# A minibinder for a potassium/proton antiporter regulatory subunit

The target was the CPA2 family potassium/proton antiporter regulatory subunit from Micrococcales.

Target sequence: MQITQTLLPGVGMRYDMTTARGVPLSVVVHREGQADLCVLDRDDPDDVRLQLALNEDEVDALAELLGAARIAEGLLDVTRAIPGLETARLAIEPGSPFAGHPLGSTRARTLTGCSIVAIVRGDDVVAAPGPDERLEAGDVLVVVGSATGIDQLRVRLQPA

Starting binder sequence: MVWSVLDRALDMLRYVDSDDDIEELREELERLRERYRDNPIVQNIIDIMLVILDFLAEYRRRRR

Backbone model:
């Protein structure tokens, strides 16, 4: 995949790429930090099919979402290569003391040495979740740690 | 750009080959953790990397 850059004097930078499915995408990043994301028509690049104006905070949020997902996947790959370091999927059962509470309230790293790399919620994934991410019954935590740490966290998450 | 810095850190973590590599990366991760203390997602990613480093250090110590 190739990204083309075009300087827009007095405005900012334009980035162009084509997706694997052949969809032209144009992003204009302004000097002040806002951006315009445009999906263009495959047959007529002057025809904008979708335009999203993003303020600076929205640009930052989108970059974090995309970046966090990519880094989390890479971290899981690294853990698979390290002997004795394991990954596990730990469900939040309806009676769990942590259902309805922030992820940080588990204190997983402090108490068990484990880290939460992702939360799987149905078909959705929250990659590299922050401590304020609220847990829900039915969530599956993707956890990295030693076998002992994972067992400790599993017990911690269980209904009383 | 924080994501390119984290991507480099991930690459360093992937290719750690010595106790010196572990300590160098730990120091870098601690600096990044302080630098981005106001970003909870970045903080969590760095904490995951530090857990992995702690495990690598323990694994290497047991094999000496």
């Amino acid at each position: 995949m190739q990204i083309t850059q075009t300087l827009l004097p007095g405005v900012g930078m334009r980035y162009d790429m084509t997706t694997a499915r052949g969809v032209p995408l144009s992003v204009v990043v302004h000097r002040e930090g806002q951006a315009d994301l445009c999906v263009l028509d495959r047959d007529d690049p002057d025809d904008v099919r979708l335009q999203l104006a993003l303020n600076e905070d929205e640009v930052d949020a989108l970059a974090e979402l995309l970046g966090a997902a990519r880094i989390a996947e890479g971290l899981l790959d690294v853990t698979r290569a390290i002997p004795g370091l394991e990954t596990a999927r730990l469900a939040i059962e309806p009676g769990s003391p942590f259902a309805g509470h922030p992820l940080g309230s588990t204190r997983a790293r402090t108490l068990t040495g484990c880290s939460i790399v992702a939360i799987v919620r149905g078909d959705d994934v929250v990659a590299a979740p922050g401590p304020d991410e609220r847990l829900e019954a039915g969530d599956v935590l993707v956890v990295v740690g030693s076998a002992t740490g994972i067992d400790q966290l599993r017990v911690r998450l269980q209904p009383a | 750009m924080v994501w390119s810095v984290l991507d480099r850190a991930l690459d360093m973590l992937r290719y750690v080959d010595s106790d010196d590599d572990i300590e160098e990366l730990r120091e870098e991760l601690e600096r990044l953790r302080e630098r981005y203390r106001d970003n909870p997602i970045v903080q969590n990613i760095i904490d995951i990397m530090l857990v992995i480093l702690d495990f690598l250090a323990e694994y290497r110590r047991r094999r000496r």

All structures and outcomes here were computed rather than measured, with each effect derived by comparing modelled complexes.

## The binder's first helix

When L to Y at position 6 was introduced, the predicted complex was weaker than with the starting design, the initial running best. The binder's L6 had rested against the target's I71, and the mutant could not be placed reliably. A larger, more polar side chain may have fitted this hydrophobic spot poorly.

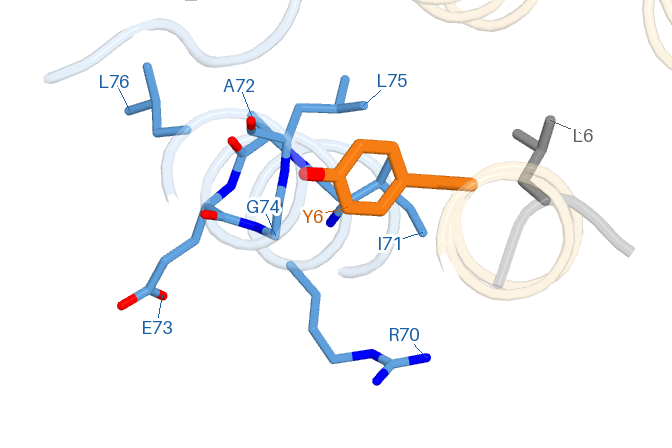
L to Y at position 6, overlaid on the earlier pose near target I71, G74 and L75, with the old side chain gray, the new one orange and target residues blue. Each close-up shows one of several predicted models, with close polar atoms joined by dashes; the text follows the consensus of the predictions, so the two can differ.

Following L to A at position 6 and L to Y at position 56, the binder was expected to bind less tightly. The two leucines had touched target I71 and I82, respectively, and no dependable pose emerged without them. Alanine may have been too short to reach I71, but this mutant alone could not separate the replacements.

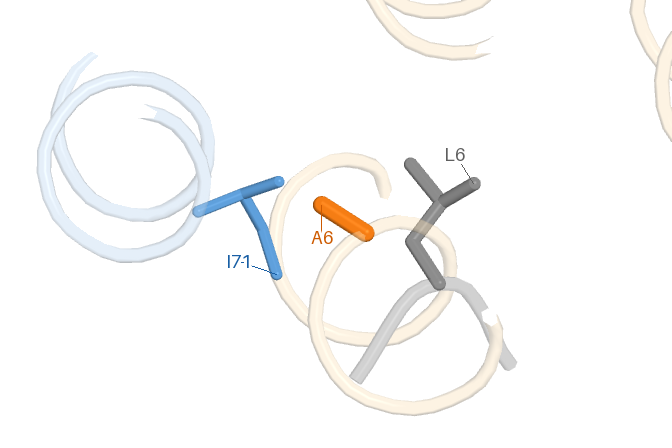
L to A at position 6, overlaid on the earlier pose beside target I71.

## Along the third helix

The mutant with I to P at position 41 and N to Y at position 44 performed worse in prediction than the running best. Binder I41 had only grazed the target, whereas N44 had hydrogen-bonded to the backbone of target I116 and P129. The new pose was uncertain. Losing that amide could have been costly, as could proline's constraint on the backbone.

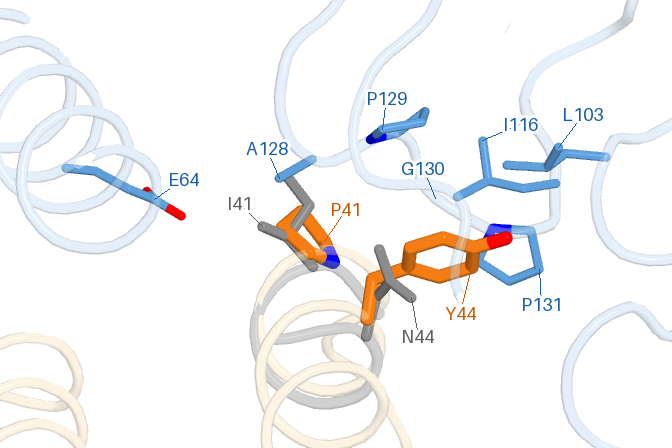
I to P at position 41 and N to Y at position 44, near target E64, I116, A128 and P129.

With L to M at position 50 and L to Y at position 56, predicted binding held about steady. Binder M50 skimmed target R109 as leucine had, and Y56 kept the contact with target I82. Tyrosine thus seemed tolerable at 56, which pointed to the alanine at 6 as the likelier cause of the earlier loss.

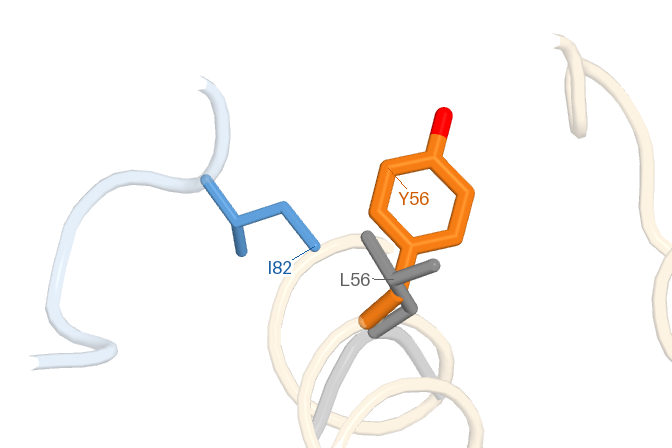
L to Y at position 56, beside target I82.

When we introduced M to F at position 49, what we saw was tighter predicted binding. Methionine had touched target L75, while phenylalanine reached both L75 and I71. The broad, rigid ring probably covered this hydrophobic face of the target's helix more fully. Elsewhere, binder I45 gained contact with target A72, binder L50 settled against target R109, and binder D47 formed a backbone hydrogen bond with target S115. This mutant became the running best.

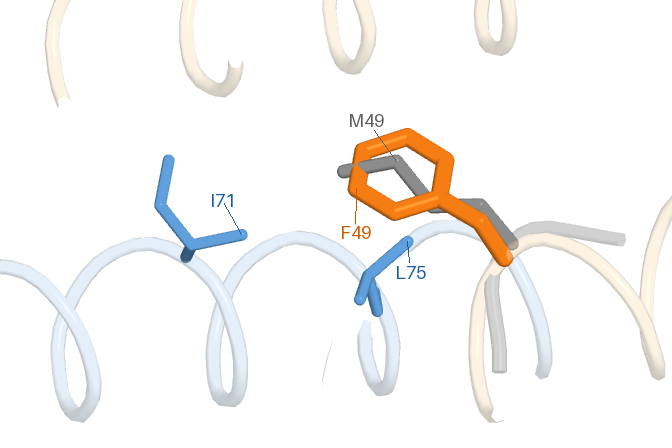
M to F at position 49, with target I71 and L75.

## Position 55 and the surrounding interface

The pairing of F to V at position 49 and F to Q at position 55 was flagged for a large predicted affinity loss. Besides F49's contacts, it put at risk those of binder F55, which had lain against target I82, P83, G84, L85 and S146. No trustworthy pose remained. Removing both rings probably stripped away too much hydrophobic surface, though their shares were unknown.

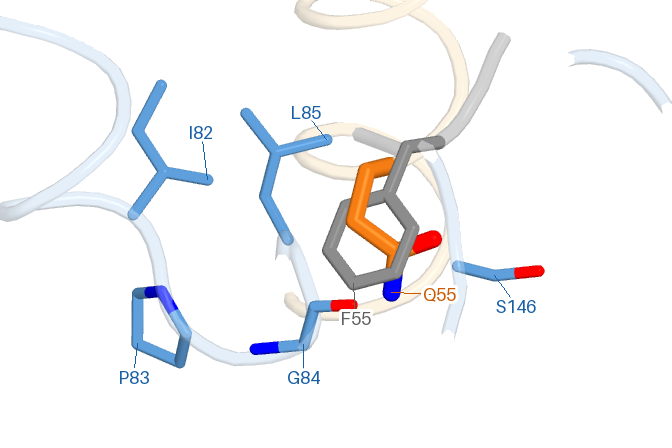
F to Q at position 55, with target I82, P83, G84, L85 and S146.

When I to V at position 52 and F to N at position 55 were introduced, the modelled complex was weaker. Binder V52 kept target L85 but lost L75, and N55 retained only L85 of phenylalanine's partners. Binder R14 picked up target V78, while the backbone bond between binder D47 and target S115 disappeared. Both smaller side chains apparently left target surface uncovered.

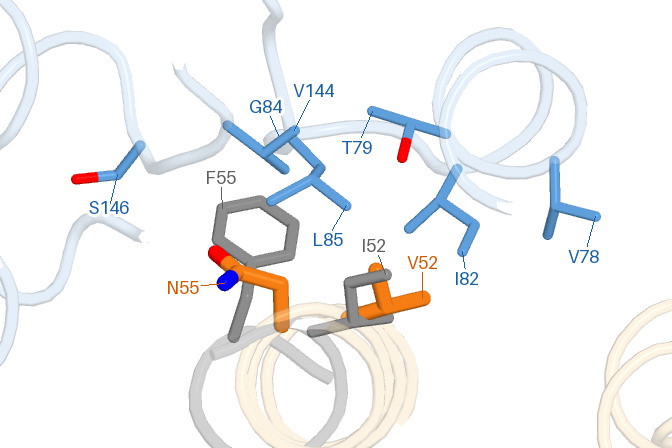
I to V at position 52 and F to N at position 55, near target V78, I82 and L85.

Following L to E at position 10 and D to S at position 54, the binder was expected to bind far less tightly. Binder L10 had sat against target G74 and L75, and binder D54 had formed a salt bridge with target R109. The mutant's placement was unreliable. Putting a charge on a nonpolar patch and removing an ion pair were both plausible causes.

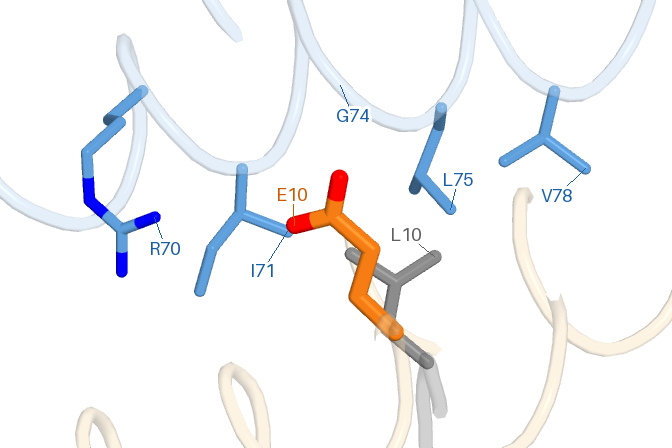
L to E at position 10, near target I71, G74, L75 and V78.

The mutant with R in place of F at position 55 performed worse in prediction than the running best. Arginine touched only target L85, giving up I82, P83, G84 and S146. Because this replacement came alone, it showed that position 55 mattered in its own right. A flexible, charged chain evidently could not stand in for a flat ring against this largely nonpolar loop.

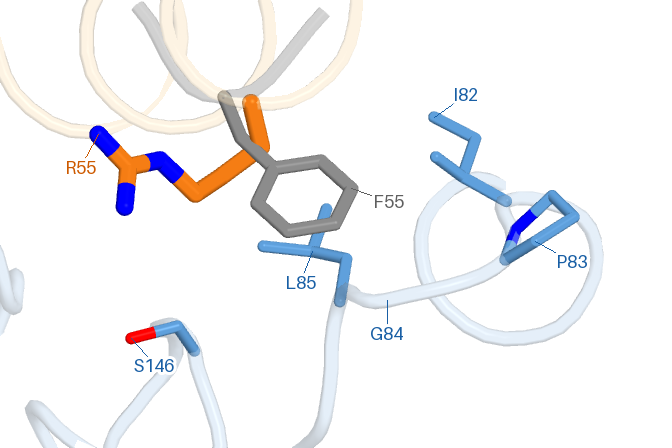
F to R at position 55, with target I82, P83, G84, L85 and S146.

With I to T at position 41 and F to Y at position 55, predicted binding improved. Binder T41 kept isoleucine's contact with target E64 and added a hydrogen bond to it. Binder Y55 left target I82, P83 and G84, lay against L85, G145 and S146, and hydrogen-bonded to S146, including its backbone.

Meanwhile, binder N44 lost its bond to target I116, binder I45 its contact with target A72, and binder D47 its backbone bond with target S115. The new hydroxyls may have outweighed these losses, but neither could be credited alone. Both were carried into the running best.

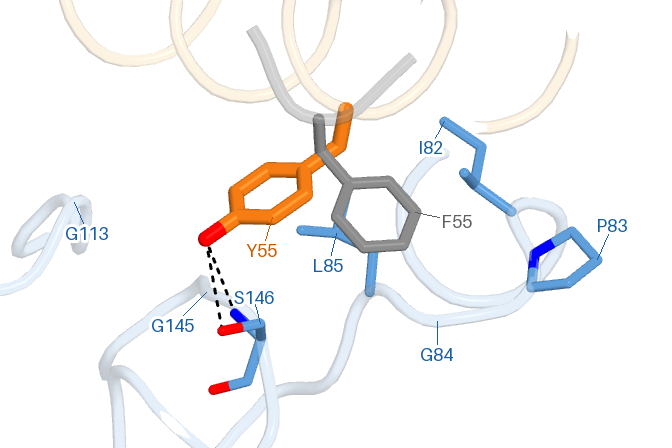
F to Y at position 55, near target I82, L85, G145 and S146.

## The margins of the interface

When we introduced I to V at position 46, what we saw was essentially steady predicted binding. Neither side chain made a lasting contact with the target, so removing one carbon presumably mattered little. The running best kept its isoleucine.

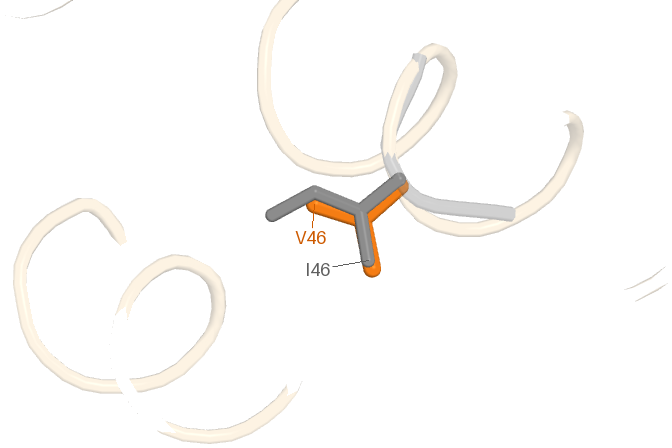
I to V at position 46, with no target residue close enough to be drawn.

The combination of L to N at position 13 and N to L at position 39 was flagged for a large predicted affinity loss. Binder L13 had met target V78, while N39, in a binder loop, had lightly brushed target E64. The mutant had no credible pose. One replacement put a polar group by a hydrophobic partner and the other did the reverse, so either could have been a mismatch.

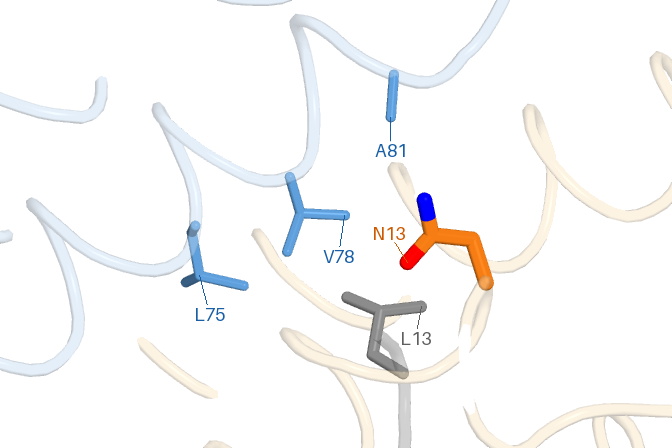
L to N at position 13, overlaid on the earlier pose near target L75, V78 and A81.

When Y to N at position 59 was introduced, the predicted complex was much weaker. Binder Y59 had leaned on target P83, and without it the binder could not be positioned with confidence. Aromatic rings often sit well against proline, and a short amide probably could not supply that surface. Even a contact at the end of the interface could matter greatly.

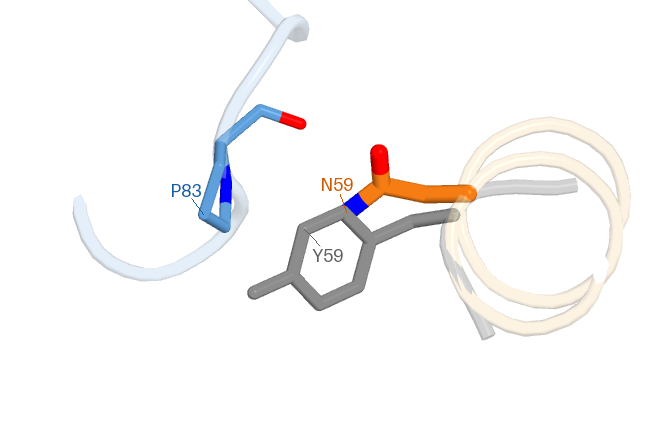
Y to N at position 59, overlaid on the earlier pose beside target P83.

## The middle of the third helix

Following I to T at position 48, the binder was expected to bind more tightly. Threonine kept isoleucine's contacts with target L75, S115 and V117 and added a hydrogen bond to S115. It seemed suited to this mixed site, offering a methyl group for the hydrophobic neighbours and a hydroxyl for the serine.

Binder N44 regained its bond to the backbone of target I116, binder I45 traded target A68 for A72, and binder Y55 lost its close fit against target S146. This mutant became the running best.

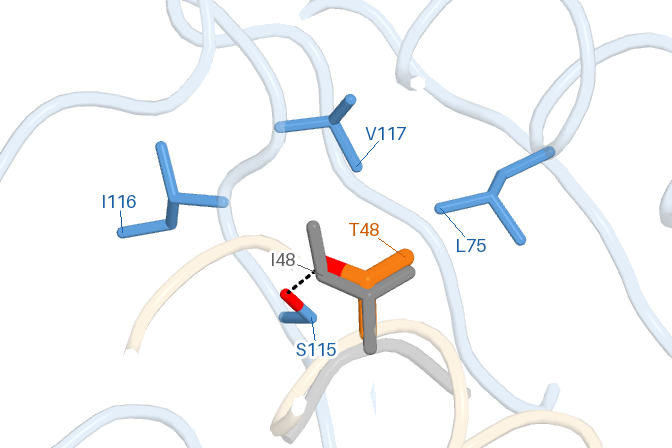
I to T at position 48, with target L75, S115, I116 and V117.

The mutant with I to K at position 45 and L to I at position 50 performed far worse in prediction than the running best. Binder I45 had nestled among target I71, A72 and A128, whereas lysine touched A68 and I71. Binder I50 still met target R109. Binder T41 and V51 gained contacts with target A128 and G113, respectively, but binder R26 came near the like-charged R109. Lysine in a nonpolar site was the likelier problem, although it was not tested alone.

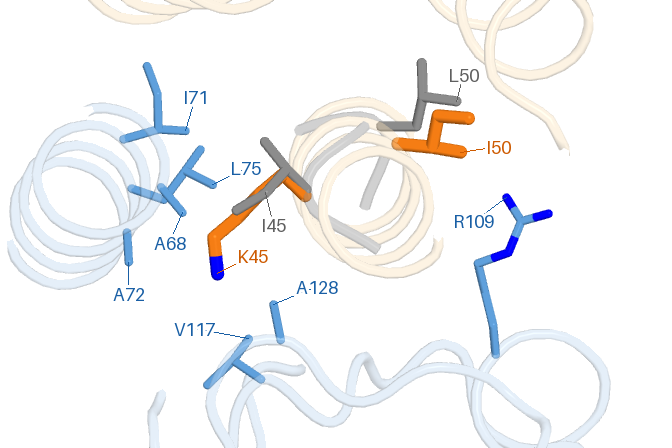
I to K at position 45 and L to I at position 50, near target A68, I71, A72, R109 and A128.

With L to T at position 6 and F to Y at position 49, predicted binding weakened sharply. Binder L6 by then made only marginal contact with target I71, while F49 covered I71 and L75. The resulting pose was too uncertain to interpret. Burying a hydroxyl at 49 may have been unfavorable, but every mutant altered at position 6 had also lost ground, so the cause stayed open.

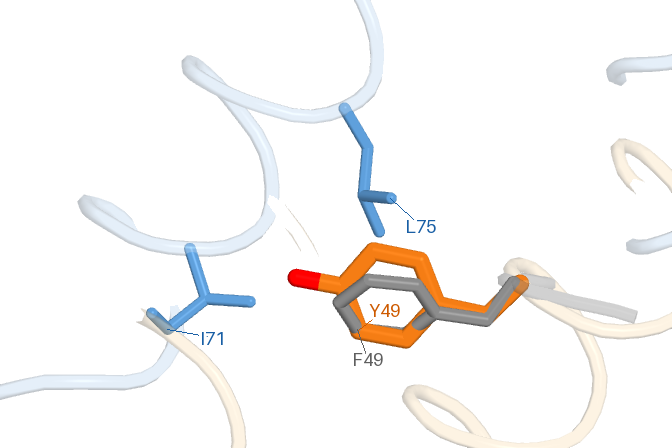
F to Y at position 49, with target I71 and L75.

## The outer contacts and the first helix

When we introduced N to F at position 39 and Y to Q at position 59, what we saw was much looser predicted binding. Binder N39's hydrogen bond to target E64 gave way to a ring against the acidic D60 and E64. Binder Q59 held no lasting contact where tyrosine had met target P83, and the binder adopted a different pose. The loss agreed with the asparagine result at 59, though F39 may have contributed.

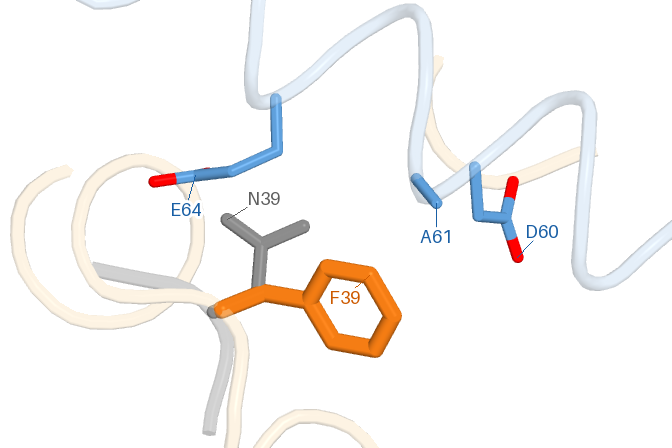
N to F at position 39 near target D60, A61 and E64, with the old binder overlaid on the new pose.

The pairing of D to E at position 7 and L to F at position 10 was flagged for a large predicted affinity loss. Binder E7 preserved the salt bridge with target R70 and added contact with I71. Binder F10 kept target G74 and L75 and reached V78, which binder L13 no longer touched. The ring may have crowded out L13, but the contacts did not clearly explain so large a loss.

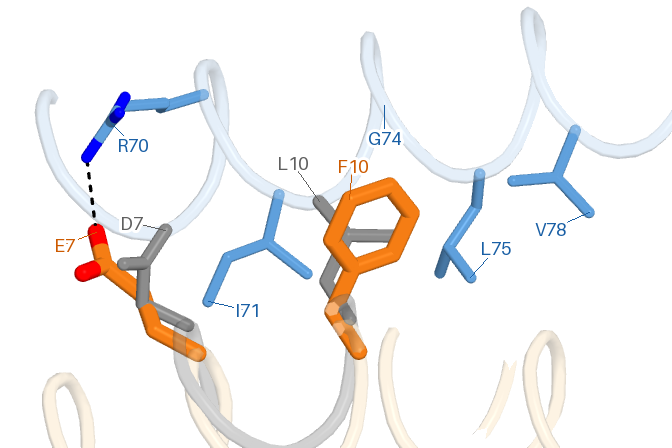
D to E at position 7 and L to F at position 10, near target R70, I71, G74, L75 and V78.

## What this target wants from a binder

The best design overall carried I to T at position 41, I to T at position 48, M to F at position 49 and F to Y at position 55. It was predicted to bind far better than the start, with a confidently modelled interface.

Final binder sequence: MVWSVLDRALDMLRYVDSDDDIEELREELERLRERYRDNPTVQNIIDTFLVILDYLAEYRRRRR

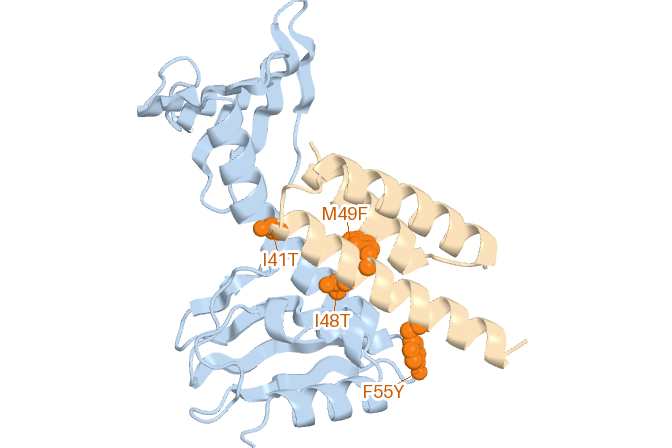
The final complex, with the target pale blue, the binder pale orange and the side chains that differ from the start as orange spheres.

The predictions favored hydrophobic coverage of the target's helical face around I71, L75 and V78, supplied by binder L10, L13, I45, F49 and I52, with W3 farther along by A63 to A68. They also favored aromatic rings at binder positions 55 and 59, against the target's loop from I82 to L85. In the final model, Y55 lay along that loop and hydrogen-bonded to the backbone of P83, so its hydroxyl's partner was less certain than the value of its ring.

Polar side chains were favored where they had a partner. Binder T48 bonded to target S115, binder N44 to the backbone of target I116 and P129, and binder N39 and T41 to target E64. Binder D7 and D47 paired with target R70 and R109, respectively. Among the adopted replacements, only F49 and T48 were shown to help individually.

Binder positions 46, 50 and 56 tolerated the substitutes valine, methionine and tyrosine, respectively. The predictions argued most directly against arginine at 55, asparagine at 59 and tyrosine at 6. Paired replacements also cautioned against charges at 10 or 45, extra bulk at 10, and giving up the phenylalanine at 49.